Q: The target is guanylate kinase from Microlunatus, possibly just one domain of it.

Target sequence: MAAAALVLIGPSGAGKSTLLRALSAQLPDLRTVRTLTTRPRRPGETSDTHEFVDEAEFAERKSAALGVHRHYGHDYALPRLDSEPGHPVAACLRAVVLDRLRALHPDLYVVAAEAPVPDLLRRLRERGDLERAEPEVLAAELDHGRRLADLVVDTREPVPECLDRIREVWP

Starting nanobody, numbered sequentially: QVQLQESGGGLVQPGGSLRLSCAASGSISNIYYIGWYRQAPGKQRELVAAIYSGDITTYADSVKGRFTISRDNAKNTVYLQMNSLKPEDTAVYYCTAIDLFELKKYWGQGTQVTVSS

Predicted complex (target, then binder):
Amino acid sequence: MAAAALVLIGPSGAGKSTLLRALSAQLPDLRTVRTLTTRPRRPGETSDTHEFVDEAEFAERKSAALGVHRHYGHDYALPRLDSEPGHPVAACLRAVVLDRLRALHPDLYVVAAEAPVPDLLRRLRERGDLERAEPEVLAAELDHGRRLADLVVDTREPVPECLDRIREVWP
Amino acid sequence: QVQLQESGGGLVQPGGSLRLSCAASGSISNIYYIGWYRQAPGKQRELVAAIYSGDITTYADSVKGRFTISRDNAKNTVYLQMNSLKPEDTAVYYCTAIDLFELKKYWGQGTQVTVSS
């Protein structure tokens, strides 16, 4: 049975949100979800992987999540990835939460978006986000993602080709 | 807020063995993986070995088959067993830890390993 839920992982700059948007455009019945968090949005960070809310809104909405965890004084809600017949679900998640989520949702298909560290650093610099782009940490994120992924896609390739590879194994 | 304390370095003859220890303390609940880097005089710091959840390990090609990394979760300690030591293994060995939530790395103070006849 093919998994009805897909998770895109990868470090900042790897192209996860671009792939998710393109996949959603290709599959109109696809539902996309984001992680809810009280963490402040970082400079240059898109909202494609997280929905940033204050503590009052988090408290109001956390009951819809699978669970809550706290990290360095900020709360995160594990998203529900429940699908319905004909309506698969996808999300961009950080790889570090995937082990817990996978235990709660064993039928996940995991795609790691990657690029070589020099390419990631260049992309982050162009966004003005270089302060969070340490080469050793990026390499560790890439290594971690590869160990968790069912499929690895190189985002130096054009988006349509990356999607073709995903759709070949997650139709 | 994470402290890493290395021990077990020293002087050893070629072909000998040493076991390095890295004890982690402080706010360690967010540490995803712990590893060892080394830096020889005049050279860049390089990865030697790392261990993360599920006891999955990574090794540099230059040490595969000779070094073994392991973990004692009850003591929050990671070990590097170094066998068949060669003079080119001479370096300061640093324990490092990475928190992948905050994308932050920590370094120990280093322990000297010297392989010399």

All structures and binding effects here are model predictions, and experiments might show something different.

The first mutant combines T58L and L103I. The binder's T58, in CDR2, has no steady target contact, while L103, in CDR3, rests against target V137 and E141. Might this mutant be expected to bind more poorly?

A: Yes, poorer binding is expected, and it has no reliable pose. Isoleucine branches closer to the backbone than leucine and may fit less well against the target helix, though T58L could also be responsible.

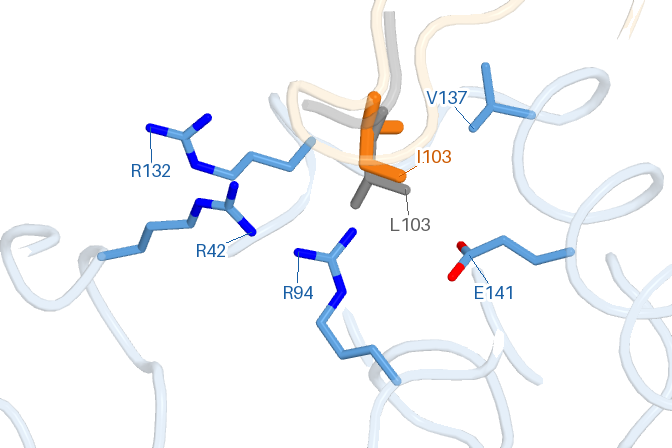
L103I is overlaid on the earlier pose near target V137 and E141, with the old side chain gray, the new one orange and target residues blue. The close-ups each come from a single predicted structure, whose polar contacts are dashed; the discussion ignores those that don't recur across predictions.

Q: Next are I56M and L100K. Binder I56 touches target R147, and binder L100 lies against target A140, E141 and H144. Would you expect these mutations to destabilise the complex?

A: Yes, the complex is likely destabilised, with no dependable pose. Burying lysine's charge where leucine sat may be costly even beside a glutamate, but the effect of I56M cannot be separated out.

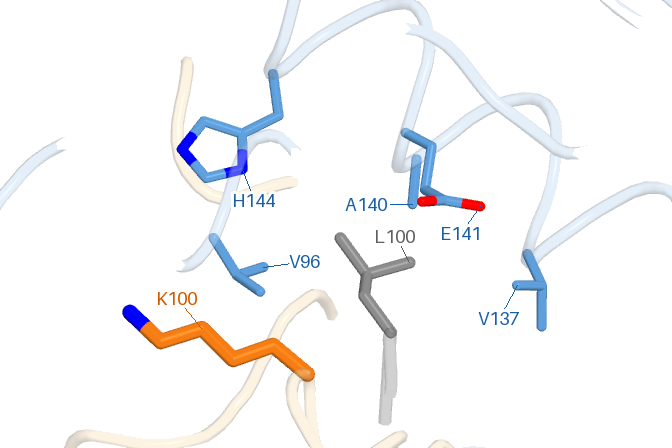
L100K is shown with target A140, E141 and H144.

Q: With Y33V and K104R, the binder changes Y33, which touches target A140, and K104, which has no steady contact. Would this mutant be predicted to bind better or worse than the running best?

A: Better, so both mutations are carried forward. Binder R104 now lies against target Y72, whereas V33 makes no steady contact. Binder Y37 and Y52 also lose their packing against target E136 and R147, respectively. Arginine's flat, charged tip suits an aromatic ring, which may explain the gain, although a smaller residue at 33 could also help the binder settle.

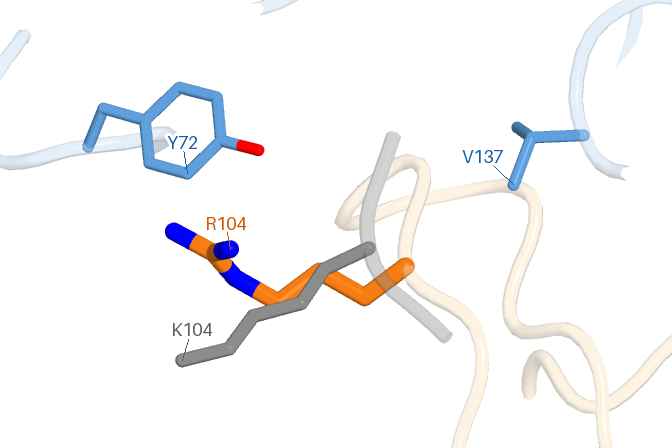
K104R is shown with target Y72 and V137.

Q: Now Y32D and L100Q. In the running best, binder Y32 touches target A140 and H144, and hydrogen-bonds to D143, R147 and the H144 backbone. Binder L100 lies against target A140, E141 and H144, with a backbone hydrogen bond to R94. Is predicted binding impaired?

A: Yes, severely, and no trustworthy pose emerges. Aspartate lacks tyrosine's reach and could bring a negative charge near target D143, while glutamine makes a nonpolar contact polar. Either might account for the drop.

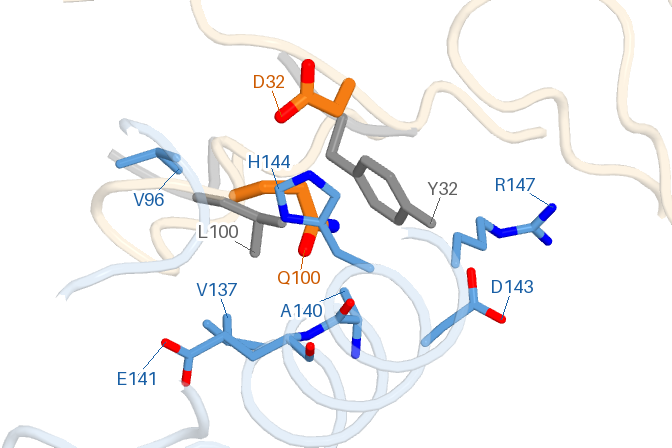
L100Q and Y32D are overlaid on the earlier pose near target A140, E141, D143, H144 and R147.

Q: Y32R replaces the same tyrosine, and E102D shortens a binder residue whose backbone hydrogen-bonds to target Y72. Might this pair be expected to bind more poorly?

A: Yes, much poorer binding is expected, without a reliable pose. Arginine at 32 may be repelled by target R147. Aspartate could in principle keep the backbone bond at 102, but might alter the shape of CDR3.

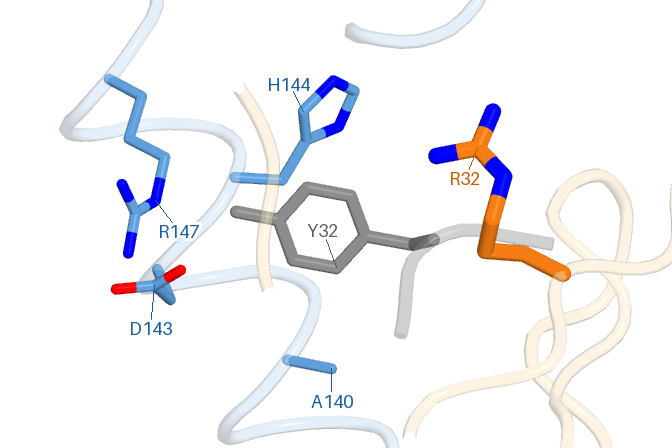
Y32R is overlaid on the earlier pose near target D143, H144 and R147.

Q: What about I56F and R104S, where binder I56 touches target R147 and binder R104 touches target Y72? Would you expect them to destabilise the complex?

A: No, stability likely stays about the same, and the running best stands. Binder F56 still meets target R147, while S104 has no steady contact. Binder Y37 gains contact with target E136, and binder Y52 with target H144, but Y32 loses its A140 contact and its bonds to D143 and the H144 backbone. Gains and losses may cancel, and arginine at 104 appears dispensable in this combination.

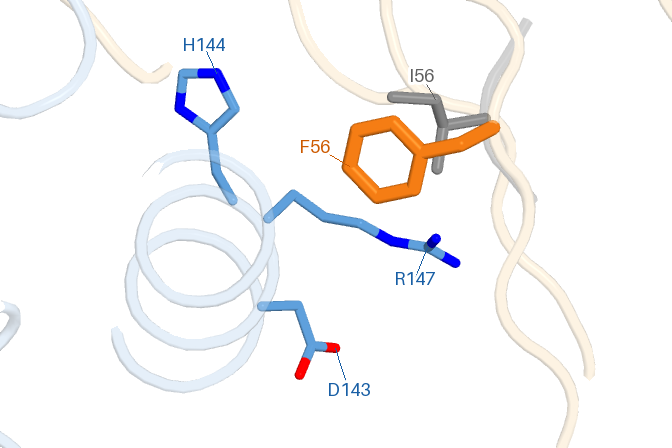
I56F is shown near target D143, H144 and R147, with the old binder overlaid on the new pose.

Q: L100Y and L103F make both CDR3 leucines aromatic. L100 contacts target R94, A140, E141 and H144, and L103 contacts target V137 and E141. Is the prediction better or worse than for the running best?

A: Far worse, with no credible pose. Both leucines lie against the same target helix, where there may be too little room for one or both rings.

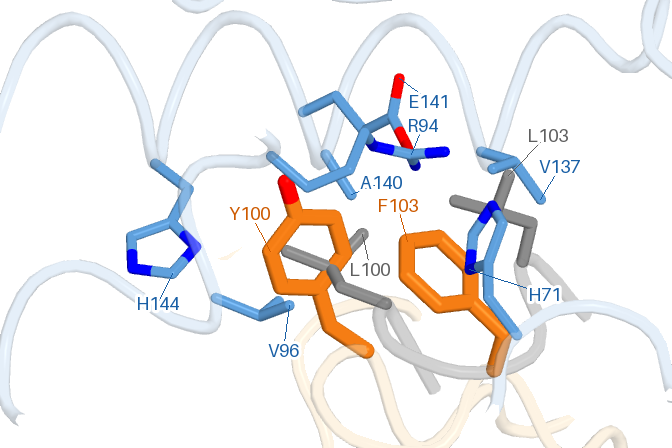
L100Y and L103F are shown with target R94, V137, A140, E141 and H144.

Q: Next come Y32K and Y52S. Binder Y32 has its hydrogen bonds to target D143, H144 and R147, while binder Y52 only grazes D143 and R147. Is predicted binding impaired?

A: No, it is preserved, though in a shifted pose, and neither mutation is kept. Binder K32 just brushes target A140 and H144, while S52 touches A140 and hydrogen-bonds to D143. Binder L47 and T58 reach target E136, binder I56 moves from target R147 to D143, and binder I98 leaves target E136 and A140. These new contacts may compensate for losing Y32, so this does not show that lysine alone would be tolerated.

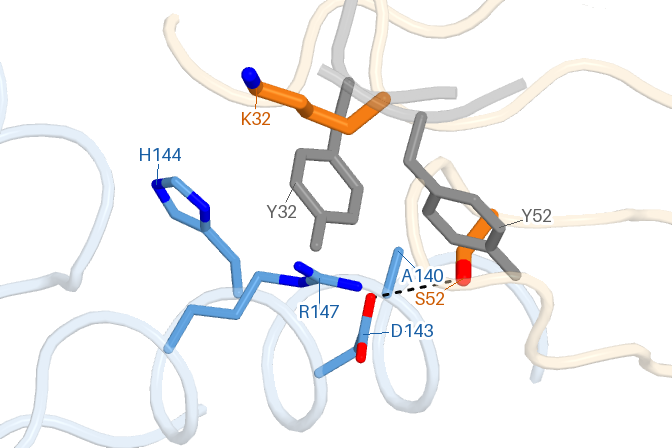
Y32K and Y52S are shown with target A140, D143, H144 and R147.

Q: Y32D now comes with R104W, replacing the binder's tyrosine beside target D143 and R147 and its arginine on target Y72. Might this mutant be expected to bind more poorly?

A: Yes, far poorer binding is expected, and its placement is uncertain. Aspartate at 32 has now accompanied a large drop with different partners, which makes it the stronger suspect, although tryptophan's bulk may contribute.

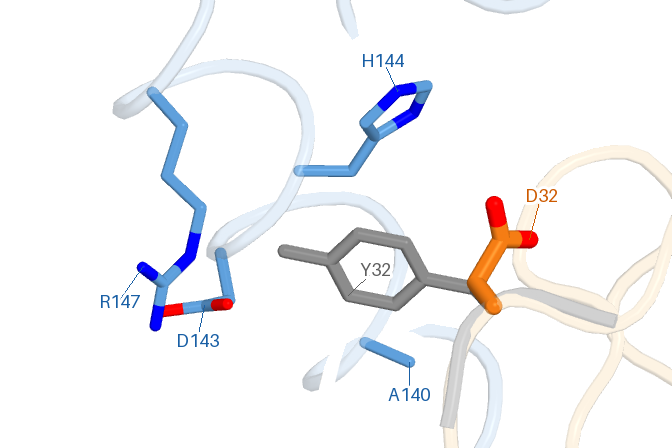
Y32D is overlaid on the earlier pose near target A140, D143, H144 and R147.

Q: Y32H changes that tyrosine again, and K105E replaces a binder lysine that forms salt bridges with target E134 and E136. Would you expect the pair to destabilise the complex?

A: Yes, it is likely destabilised a great deal, with no reliable pose. Glutamate at 105 would face like charges, and histidine may be too short to reproduce tyrosine's hydrogen bonds.

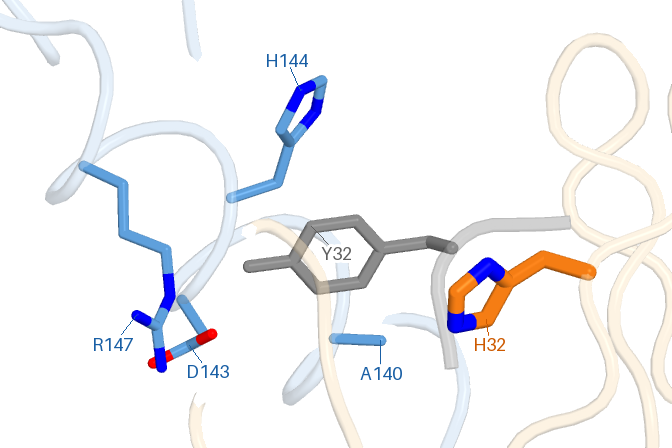
Y32H is overlaid on the earlier pose near target A140, D143, H144 and R147.

Q: Consider I34M and K105L. Binder I34 has no steady target contact, and K105 has those salt bridges to target E134 and E136. Would this mutant be predicted to bind better or worse than the running best?

A: Better, and it becomes the running best. Binder L105 rests against target E136 without the salt bridges, and M34 makes no steady contact. Binder Y37 picks up target E136 and binder Y52 picks up target D143, while Y32 leaves A140. Exposed salt bridges often contribute little, so leucine against glutamate's carbon stem may serve as well. M34 could also act indirectly through the nanobody's core.

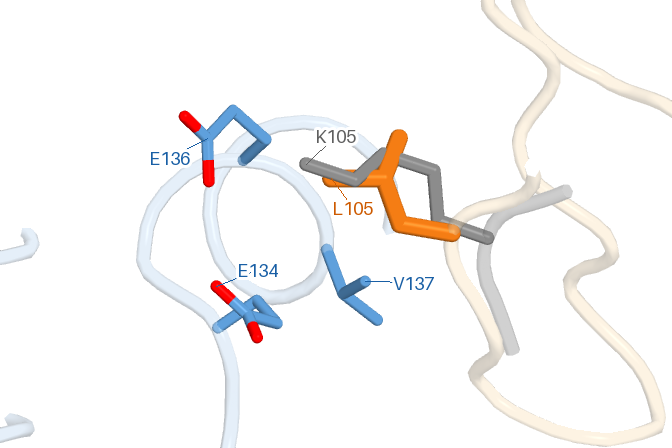
K105L is shown with target E134, E136 and V137.

Q: I28T and N30G change binder CDR1 residues that have no steady target contact. Is predicted binding impaired?

A: Not at all; it is enhanced, and both mutations are kept. Neither new residue makes a steady contact, and binder Y37 loses its contact with target E136, so the contacts do not explain the gain. A change in loop shape is one possibility.

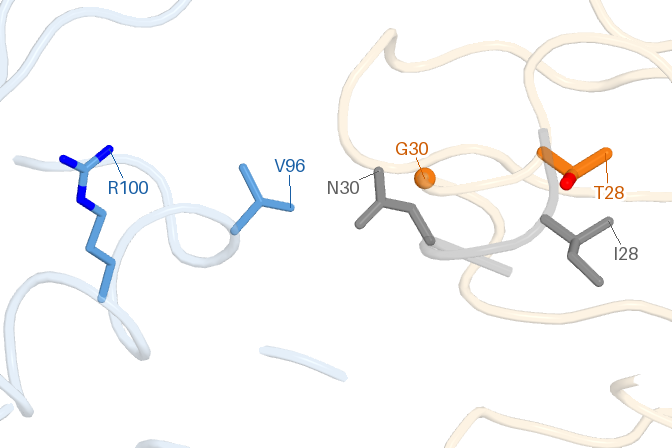
N30G and I28T are shown with target V96 and R100.

Q: Now Y32N and F101L. Binder Y32 hydrogen-bonds to target D143 and R147 and touches H144. Binder F101 lies against target H69 and V96, and its backbone bonds to H71 and R94. Might this mutant be expected to bind more poorly?

A: Yes, poorer binding is expected, and the pose shifts. Binder N32 touches target V96 instead. Binder L101 meets target H71, Y76 and V96, keeping the backbone bond to R94 but not to H71. Binder S27 and D99 gain hydrogen bonds to target Y72 and H71, respectively, and binder Y37 regains target E136. However, binder I98 leaves target E136 and A140, and binder L100 loses its bond to target R94. The smaller side chains may no longer hold the loops in their earlier position.

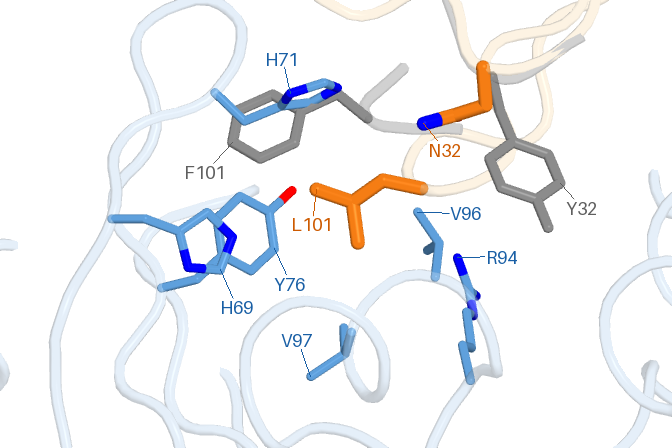
F101L and Y32N are shown near target H69, H71, Y76, R94 and V96, with the old binder overlaid on the new pose.

Q: Y32H is paired here with E102W. Binder Y32 contacts target D143, H144 and R147, and the backbone of binder E102 bonds to target Y72. Would you expect this to destabilise the complex?

A: Yes, the complex is likely destabilised. Binder H32 touches target V96, away from tyrosine's partners. Binder W102 lies against target R39, Y72 and H74 without the backbone bond, while binder D99 now touches and hydrogen-bonds to Y72. The added surface apparently does not make up for the lost interactions.

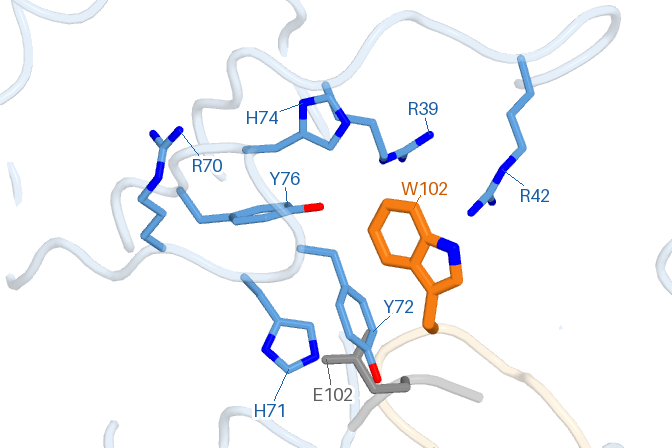
E102W is shown with target R39, Y72 and H74.

Q: Y32D and L100Q return on the current running best, where Y32 contacts target D143, H144 and R147, and L100 contacts target R94, A140, E141 and H144. Is the prediction better or worse?

A: Far worse, again without a dependable pose. The mutations adopted in between do not rescue this pair, which suggests the interface still relies on the tyrosine, the leucine or both.

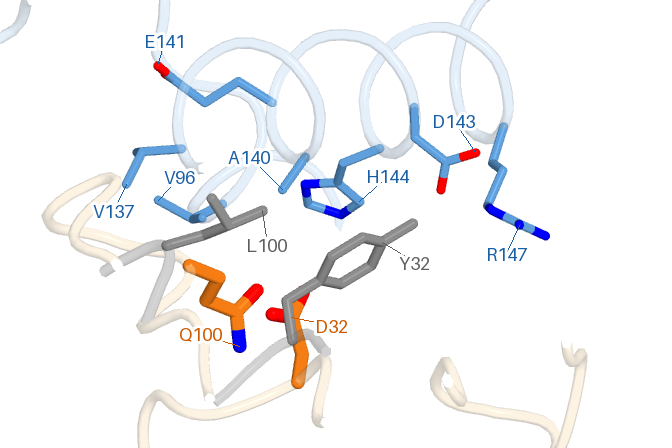
L100Q and Y32D are overlaid on the earlier pose near target A140, E141, D143, H144 and R147.

Q: Which design is best overall?

A: The one carrying I28T, N30G, Y33V, I34M, K104R and K105L. It is predicted to bind far better than the start, with moderate confidence in the modelled interface.

Final sequence: QVQLQESGGGLVQPGGSLRLSCAASGSTSGIYVMGWYRQAPGKQRELVAAIYSGDITTYADSVKGRFTISRDNAKNTVYLQMNSLKPEDTAVYYCTAIDLFELRLYWGQGTQVTVSS

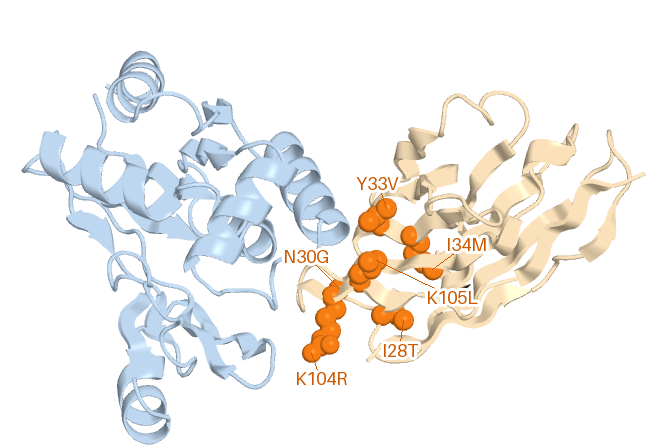
The final complex has the target in pale blue and the binder in pale orange, with side chains that differ from the start as orange spheres.

Q: What does this target want from a binder?

A: The predictions favor a CDR3 that lays medium-sized nonpolar side chains, I98, L100, L103 and L105, along the target helix from E136 to H144. Binder F101 adds a ring against target H69 and V96, and the backbone from 100 to 103 hydrogen-bonds to target H71, Y72 and R94. At binder position 32, tyrosine is favored, probably because it can lie against target H144 while bonding to D143 and R147.

The edges look more flexible. Binder Y52 touches target D143, binder I56 touches target R147 and binder R104 touches target Y72, yet each can be replaced in some combination with little predicted change. Position 105 does not appear to need a positive charge.

Because the mutations come in pairs, individual blame remains an inference. Still, the predictions favor avoiding aspartate and most other tested replacements at 32, polar or charged residues at 100, rings at both 100 and 103, and a negative charge at 105 facing target E134 and E136.